# Designing a minibinder against a Clostridium MerR family regulator

Target sequence: KELGMSLDEIKEIIQNPNFEKIGDSSSKEAKALAELHKKWLCIYWDKYSKEAHVGVAQMYVYDERFKEYYDKHGDGLAEFLRDAIVEYTRDR

Starting minibinder, 88 residues: GYSEEELEDLVDDIEHIIAANEYYRYGEPPAELFSDAERRELLRLLRELARLDPEGIDALFVFLAENKDASLEEIKERLRELIAEAAR

Structure prediction before any mutation:
């Protein structure tokens, strides 16, 4: 269900063996991940803000607990997600 | 049902939602995340609800989406309410 999207879809994408191309933040896959993350945040945000989106993504890299939240699913994933979001918001 | 690992992920998900909402509202990450004691209590409540009525977990996340300013105490209060309803 839509409200059951507590990042489960993002986690499943991350755990897919074909996702070993972490590091191409401008790829179609990276853009799709950023879009999915935006969709998830917008369940809880009244209005999308790309500045807030980038800020939250930076928090994932610089706060050890949030970095572990993503990196437990794949080394470097927090940084990849942040880079994907930065590229996504630059293009919009 | 929910495994213990899945229940711990739910605690992390809730903390993540709260932190992202605080960042959205105030422009900075929260000064403090959940303490170990707060995490343990939230896990205990989630475990109890999941055992009694797993669909109550969905209701909790609906509450989070509808109450974006909810504090941890308000979230725990909602959990206790859902547990009481499930126990009837």
């Amino acid at each position: 269900k839509e409200l059951g999207m507590s990042l489960d879809e993002i986690k499943e994408i991350i755990q897919n063996p074909n996702f070993e191309k972490i590091g191409d933040s401008s790829s179609k896959e990276a853009k799709a991940l950023a879009e999915l993350h935006k969709k998830w945040l917008c369940i809880y945000w009244d209005k999308y803000s790309k500045e807030a989106h980038v800020g939250v993504a930076q928090m994932y890299v610089y706060d050890e607990r949030f970095k572990e939240y993503y990196d437990k699913h794949g080394d470097g994933l927090a940084e990849f997600l942040r880079d994907a979001i930065v590229e996504y918001t630059r293009d919009r | 049902g929910y495994s213990e690992e899945e229940l711990e992920d739910l605690v992390d998900d809730i903390e993540h939602i709260i932190a992202a909402n605080e960042y959205y509202r105030y422009g900075e990450p929260p000064a403090e995340l959940f303490s170990d004691a707060e995490r343990r209590e939230l896990l205990r409540l989630l475990r109890e609800l999941a055992r009694l009525d797993p669909e109550g977990i969905d209701a909790l996340f609906v509450f989070l989406a509808e109450n974006k300013d909810a504090s941890l105490e308000e979230i725990k209060e909602r959990l206790r309410e859902l547990i009481a309803e499930a126990a009837r």

The target is a MerR family transcriptional regulator from Clostridium, possibly a single domain of it. The site is mostly helical and rich in aromatic residues, including target W40, Y44, W45, Y60, F66 and Y69, with charged residues such as K11, D46 and K72 nearby. Binder helix 1 makes most of the contacts, joined by the loop after it, helix 3 and the loop that follows helix 3.

All structures and binding outcomes here come from computation, not experiment. Each design is made from, and compared with, the best one so far, called the reference. Edits always refer to binder residues, and the first reference is the starting sequence.

## Helix 1 and its flanking contacts

For P29E+A65S, predicted binding stays put. In the binder loop, P29 rests against target M59, which the glutamate only grazes. In helix 3, serine keeps the contact that alanine makes with target Y44, and binder K68 picks up target W45. A small polar residue seems tolerable at position 65, and the edits are not kept.

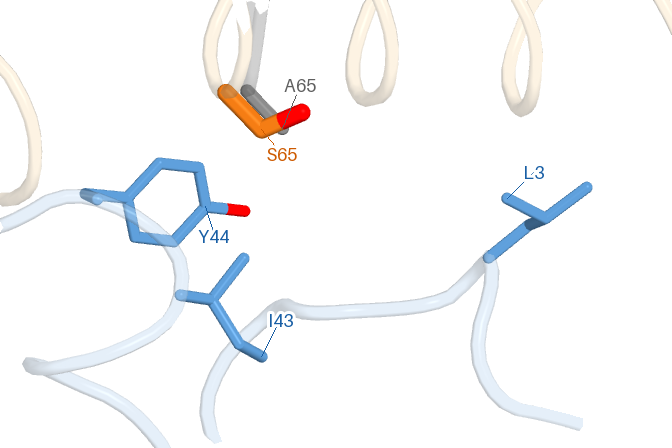
A65S beside target L3, I43 and Y44, with the old side chain gray, the new one orange and target residues blue. Here and below, any dashes link polar atoms that lie close in one sampled model; the text goes by what most predictions agree on, which may be fewer bonds.

Predicted binding by the N21Q variant resembles that of the reference. N21, in helix 1, hardly reaches target Y44 and W45, whereas the longer glutamine lies against Y44 and hydrogen-bonds to its backbone. Binder K68 loses its salt bridge with target D46, which may offset the gain. The reference is unchanged.

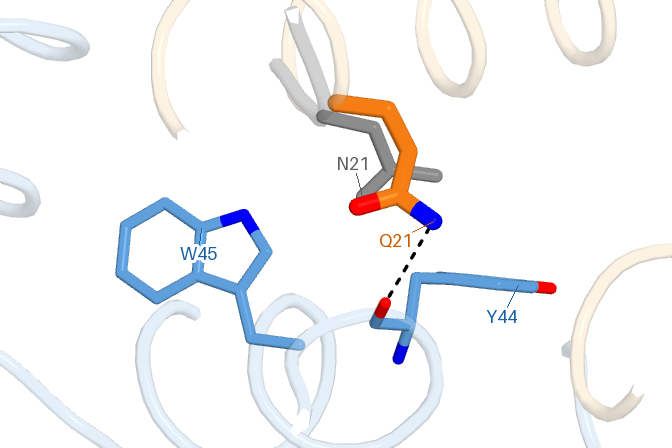
N21Q with target Y44 and W45.

Consider Y24I+K68V: the computed affinity is lowered. In the reference, Y24 of helix 1 contacts target W45 and K47 and hydrogen-bonds to the K47 backbone, while loop residue K68 lies on target Y44 and pairs with D46. Neither aliphatic replacement can form those polar bonds through its side chain. The variant cannot be placed reliably on the target, so its contacts are unknown and neither edit can be singled out.

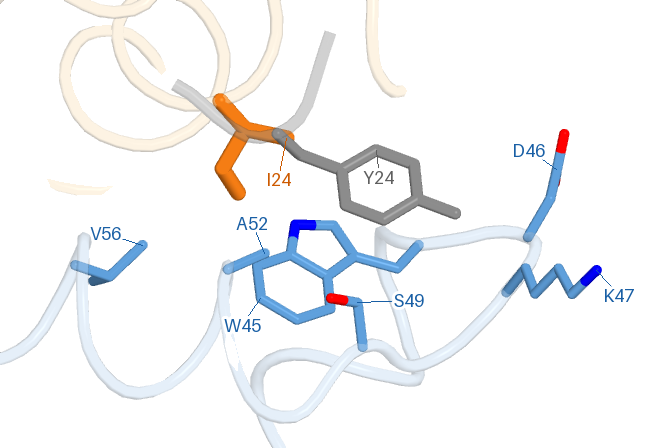
Y24I with target W45, D46, K47, S49, A52 and V56.

With Y23H, modelled binding holds steady. Histidine covers target G55 and V56 just as tyrosine does, suggesting that this helix 1 position does not need the larger ring. New contacts from binder E15 to target R65 and from binder Y24 to target A52 bring no clear benefit, and the edit is set aside.

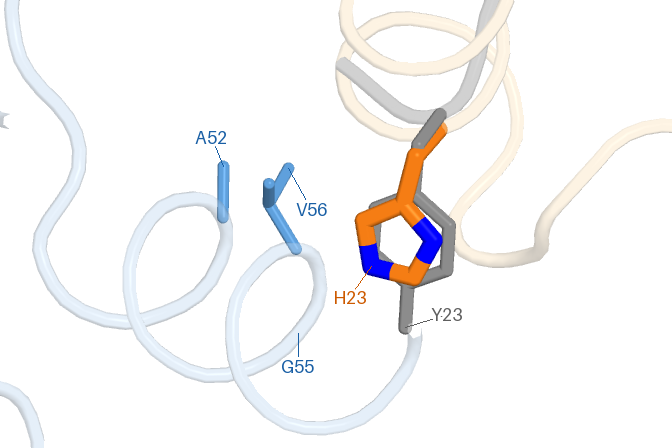
Y23H with target A52, G55 and V56.

The I17K variant is expected to bind about as well as the reference. Lysine retains the isoleucine's contacts with target W40 and Y44, plausibly because its hydrocarbon stem can lie along aromatic rings. Binder R25 gains a salt bridge with target D46, while binder A65 loses touch with target Y44. Isoleucine stays.

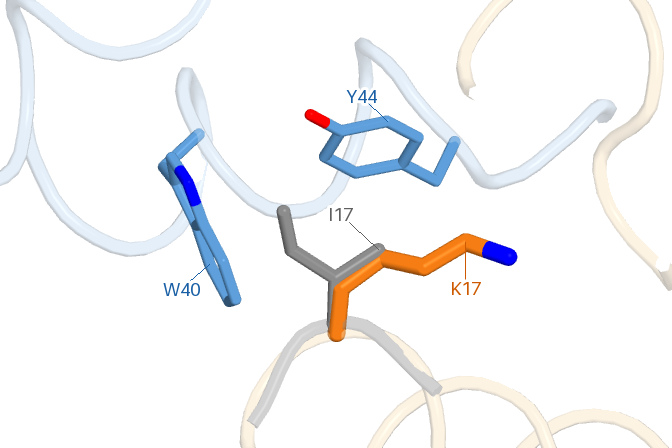
I17K with target W40 and Y44.

## The middle of helix 1, its near end and the adjoining loop

Take A20L+P29S, for which predicted affinity is neither raised nor lowered. A20, in helix 1, only brushes target L41, W45 and V56, and leucine engages all of them along with W40. S29 keeps the contact with target M59 and adds a hydrogen bond to target D63.

Elsewhere, binder P30 gains target F66 and binder A65 gains target L3, but binder I17 and A19 lose target W40 and M59, respectively. The leucine may win its contacts at its neighbors' expense, although the paired edit leaves that uncertain. Neither edit is kept.

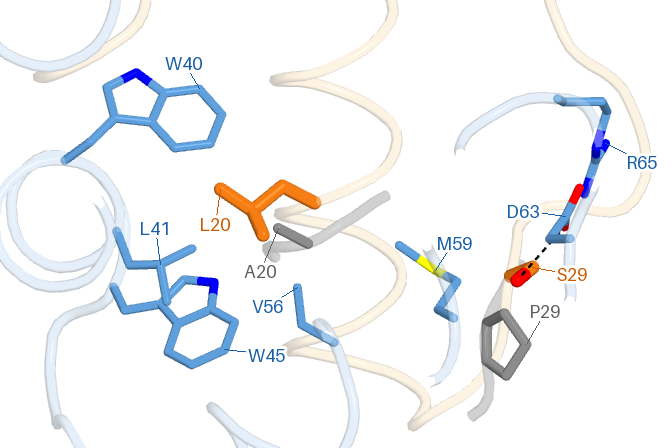
A20L+P29S with target W40, L41, W45, V56, M59, D63 and R65.

L33F leaves computed binding where it is. Loop residue L33 sits against target R65 and F66, and phenylalanine extends that contact to target D63. The added aromatic surface earns no place in the reference.

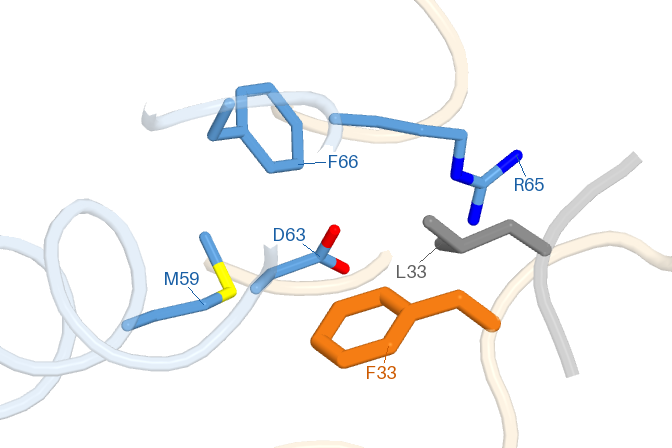
L33F with target M59, D63, R65 and F66.

Predicted binding by the D12P variant surpasses that of the reference. D12, in helix 1, touches target Y69 and forms a salt bridge with target K72. Proline gives up the bridge but keeps a nonpolar ring against the tyrosine, and binder D9 gains a salt bridge with target K11.

An uncharged side chain may suit the face of Y69 better, and it also thins a cluster of acidic binder residues. Proline usually strains a helix, however, and the contacts do not fully explain the gain. D12P is carried forward as the new reference.

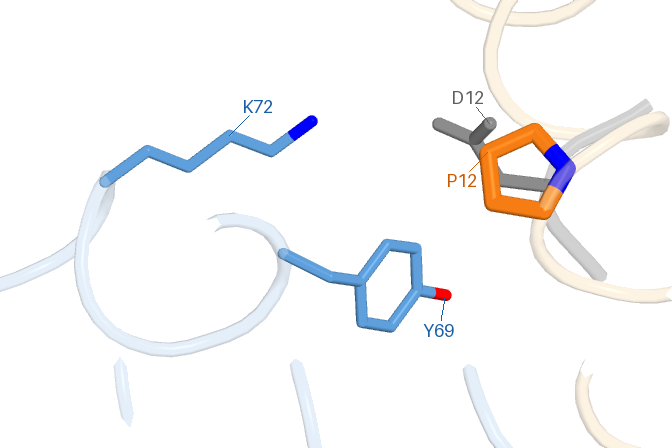
D12P with target Y69 and K72.

Consider A20Y, which lowers the modelled affinity. In the current reference, the backbone of A20 hydrogen-bonds to target W45. Tyrosine loses that bond, instead contacting target L41, W45, A52 and V56 and bonding to the target K47 backbone. Binder Y24 also gains target S49, and binder L33 gains target M59.

The losses appear farther along the helix. Binder D13 gives up its salt bridge with target K11 and its hydrogen bond to target Y69, binder H16 leaves Y69, and binder D9 comes near the like charge of target D8. The large ring probably shifts the helix, trading established interactions for local ones.

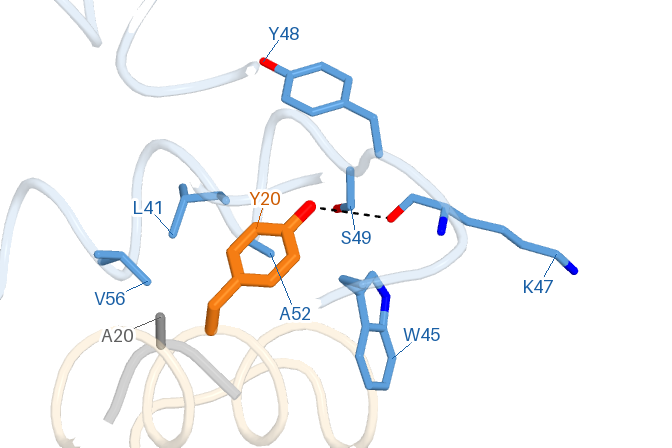
A20Y with target L41, W45, K47, Y48, S49, A52 and V56.

For L10A+A20P, predicted binding drops sharply, and no reliable bound arrangement emerges. L10 has no stable target contact, but shortening it could weaken the binder's own packing. Proline at position 20 lacks the amide hydrogen needed for regular helical bonding and could distort the stretch that meets target W45. Either edit, or both, may be responsible.

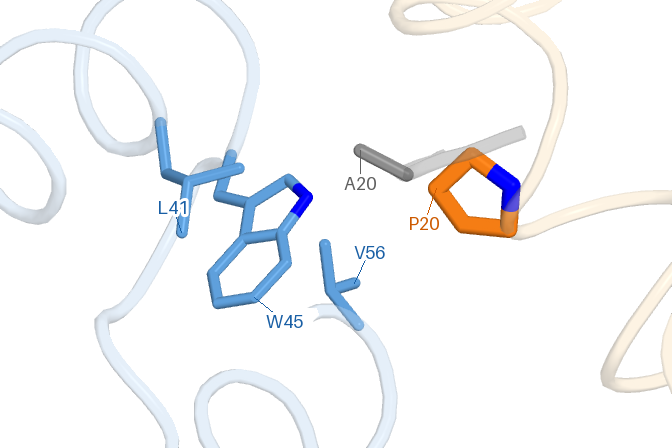
A20P with target L41, W45 and V56, the variant being overlaid on the earlier design's pose.

The L33M variant matches the reference in computed binding. Methionine keeps the contact with target F66 but lets go of target R65, which binder R39 now touches. This loop position appears to accept a flexible side chain as readily as an aromatic one, and leucine remains.

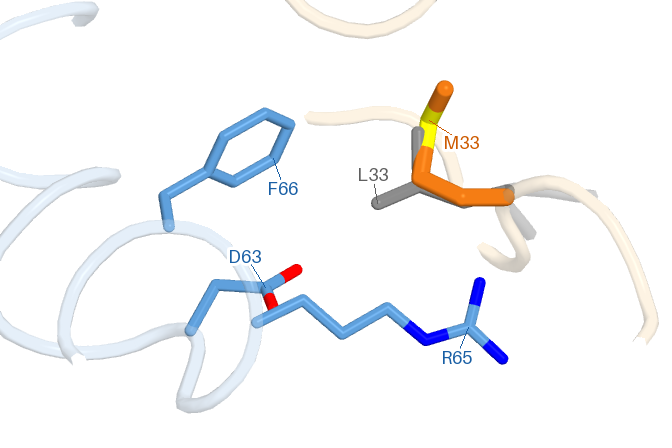
L33M with target D63, R65 and F66.

## The surface around target Y44 and W45

With A65D, the expected affinity is lowered. Alanine in helix 3 lies against target Y44, whereas aspartate contacts target L3 instead, and binder K68 loses its salt bridge with target D46. Since serine is tolerated here, the likely problem is a full negative charge among nonpolar neighbors. The lost bridge may contribute, though N21Q loses it with no clear penalty.

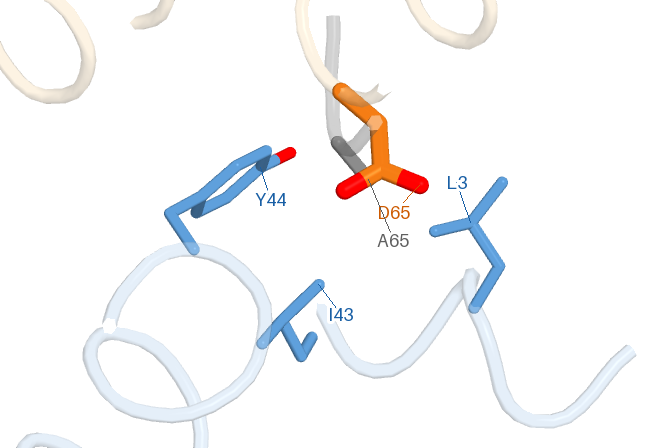
A65D with target L3, I43 and Y44.

I17F sends predicted binding down. Phenylalanine still contacts target W40 and Y44, and binder N21 gains Y44. However, the backbone hydrogen bond from binder A20 to target W45 disappears, as does the salt bridge between binder D9 and target K11. Isoleucine and lysine both fit here, so the broad, rigid ring may keep the helix from seating closely.

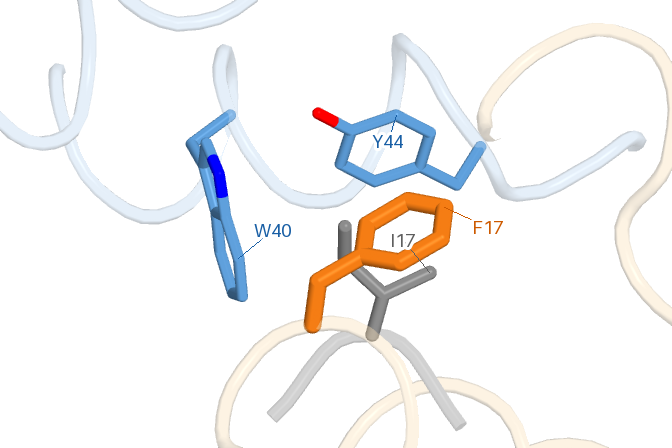
I17F with target W40 and Y44.

Modelled binding by the Y24F+P30L variant trails that of the reference. Phenylalanine keeps target W45 and K47 and adds S49 and A52, but it has no hydroxyl, and the hydrogen bond to the K47 backbone is gone. In the loop, P30 skims target M59, while leucine makes no lasting contact. Binder L33 loses target R65, and binder K68 gains target W45. The missing hydrogen bond is a plausible cause, but so is an altered loop.

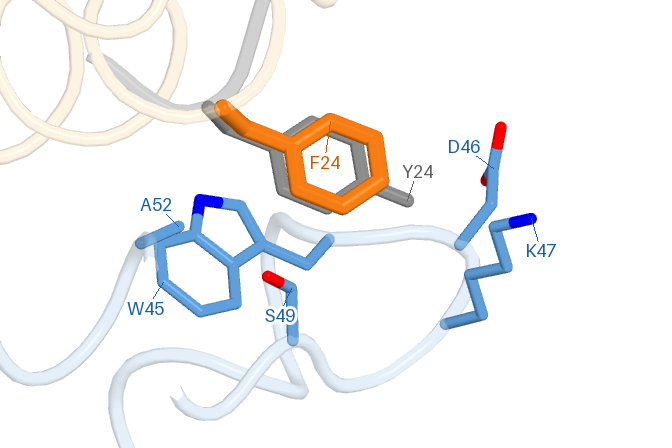
Y24F with target W45, D46, K47, S49 and A52.

Consider N21Q+Y23V: predicted affinity is raised. Glutamine again lies against target Y44 and bonds to its backbone, where asparagine scarcely reaches. Valine keeps the tyrosine's contacts with target G55 and V56 and adds A52, so a compact nonpolar group may nestle well against these small residues.

This time the salt bridge from binder K68 to target D46 survives. N21Q alone is neutral on the starting sequence and Y23V is not tested alone, so the credit belongs to the pair. Both edits join D12P in the reference.

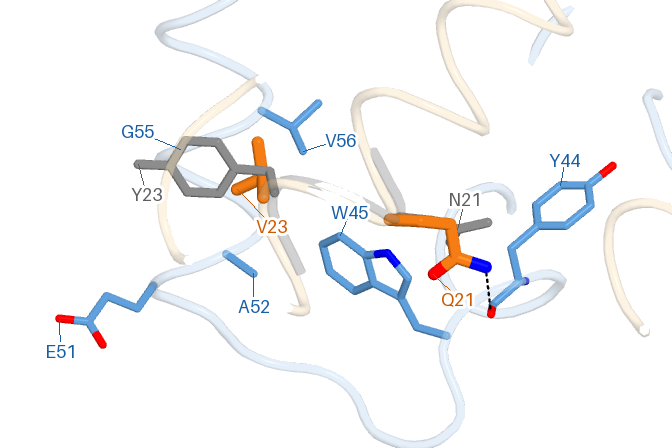
N21Q+Y23V with target Y44, W45, E51, A52, G55 and V56.

With A20V, computed binding goes up. Valine preserves the alanine's backbone hydrogen bond to target W45 and adds side-chain contacts with target W40, L41 and V56. Binder H16 gains a hydrogen bond to target Y69, while binder D9 loses its salt bridge with target K11.

The hydrophobic pocket seems to reward a modest increase in size. Leucine, tested with another edit on an earlier reference, gives no net gain, and tyrosine appears too large. A20V is carried forward.

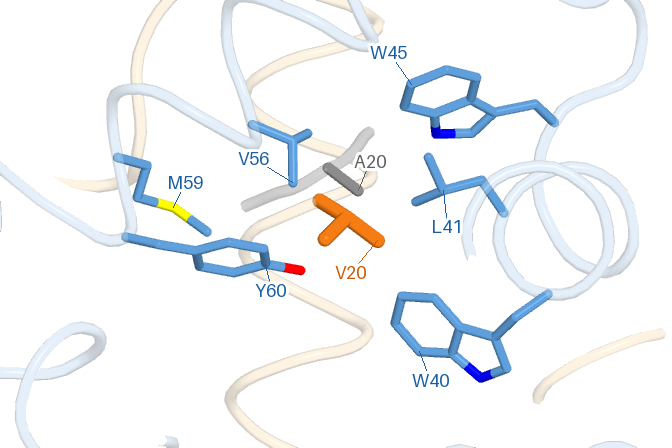
A20V with target W40, L41, W45, V56, M59 and Y60.

The Y24P+L60I variant is predicted to bind more weakly than the reference. Proline still touches target W45 and reaches A52, but it loses the tyrosine's hydrogen bond to the target K47 backbone and may disturb helix 1. Position 60, in helix 3, has no stable target contact as either leucine or isoleucine. Every design that replaces Y24 fares worse, which points to the tyrosine, although each carries a second edit.

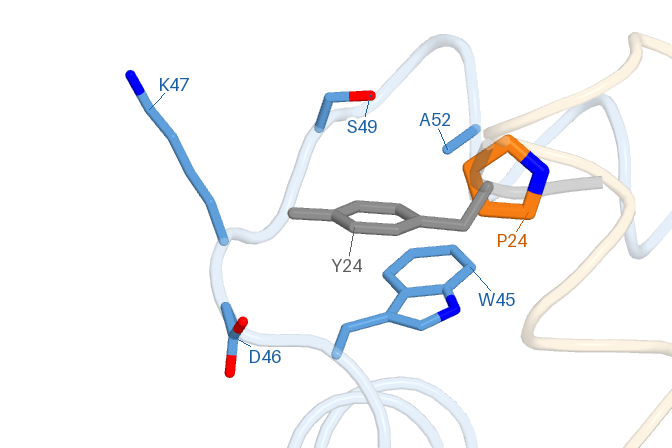
Y24P with target W45, D46, K47, S49 and A52.

## Contacts near target L3 and R65

For D58Q, expected affinity is neither raised nor lowered. D58, in helix 3, makes no sustained contact with the target, and glutamine only grazes target K1 and L3. The position seems too peripheral for this change in charge to matter, and the edit is not kept.

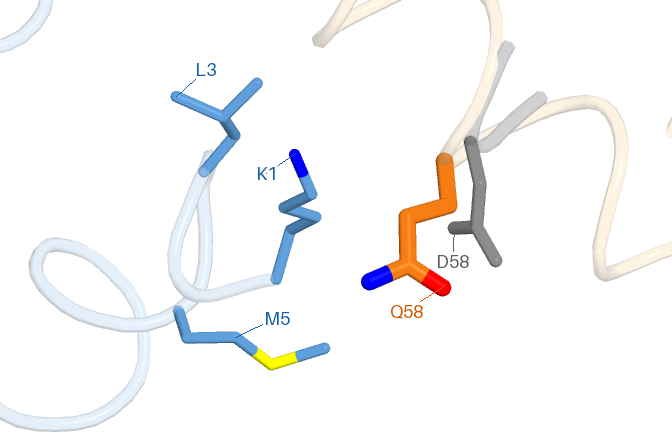
D58Q with target K1, L3 and M5.

With L33G, predicted binding stays level. Removing the side chain gives up target F66 and leaves only a faint contact with target R65. Binder E32 gains a backbone hydrogen bond to R65, and binder K68 swaps its salt bridge with target D46 for a hydrogen bond to the target I43 backbone. Together with L33F and L33M, this suggests that the side chain at position 33 contributes little. The reference stands.

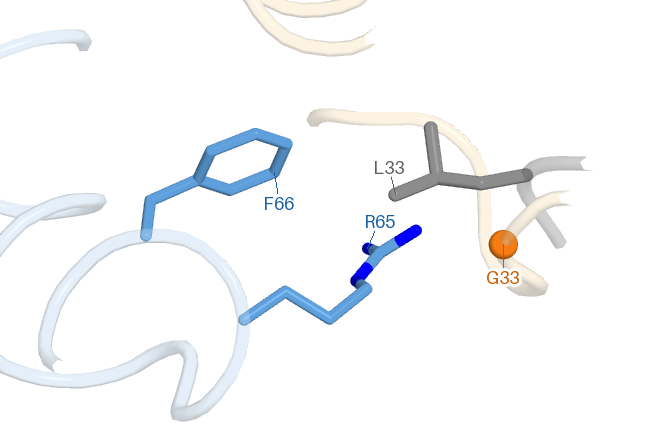
L33G with target R65 and F66.

## The resulting interface

The best design is D12P+A20V+N21Q+Y23V, with all its edits in helix 1. Its predicted binding is far better than that of the starting sequence, and its interface is modelled with confidence.

Final sequence: GYSEEELEDLVPDIEHIIAVQEVYRYGEPPAELFSDAERRELLRLLRELARLDPEGIDALFVFLAENKDASLEEIKERLRELIAEAAR

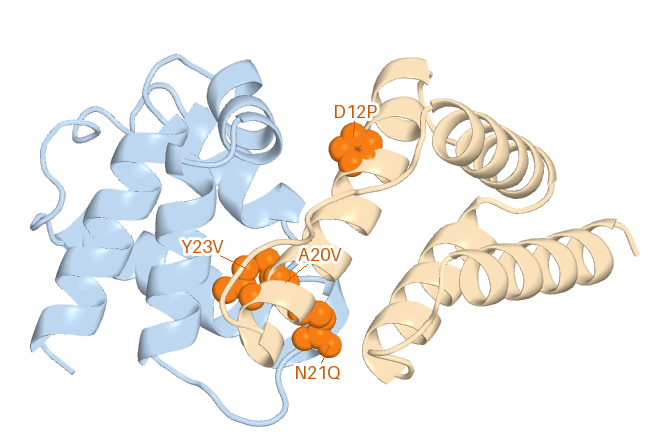
The final complex, with the target pale blue, the binder pale orange and side chains that differ from the start shown as orange spheres.

## What the predictions favor

The predictions favor a closely seated helix 1 with compact nonpolar side chains. Binder V20 fits among target W40, L41 and V56 while its backbone bonds to W45. Binder V23, over target G55 and V56, is favored together with Q21, which reaches the target Y44 backbone. At position 12, proline against target Y69 is preferred to aspartate, even at the cost of a salt bridge.

Polar contacts hold the helix on either side of V20. Binder H16 sits in the target's aromatic cluster and hydrogen-bonds to Y60 and Y69, binder D13 engages target K11 and Y69, and binder D9 pairs with target K72. None of these binder residues is edited, so their importance is inferred from structure alone. Position 24 appears to need tyrosine, which both covers target W45 and bonds to the K47 backbone.

The predictions disfavor aromatic bulk at binder positions 17 and 20, aspartate at 65, and probably proline at 20 or 24. Positions 29, 33 and 58 look permissive. Throughout, added contacts appear useful only when the helix keeps its fit against the rest of the site.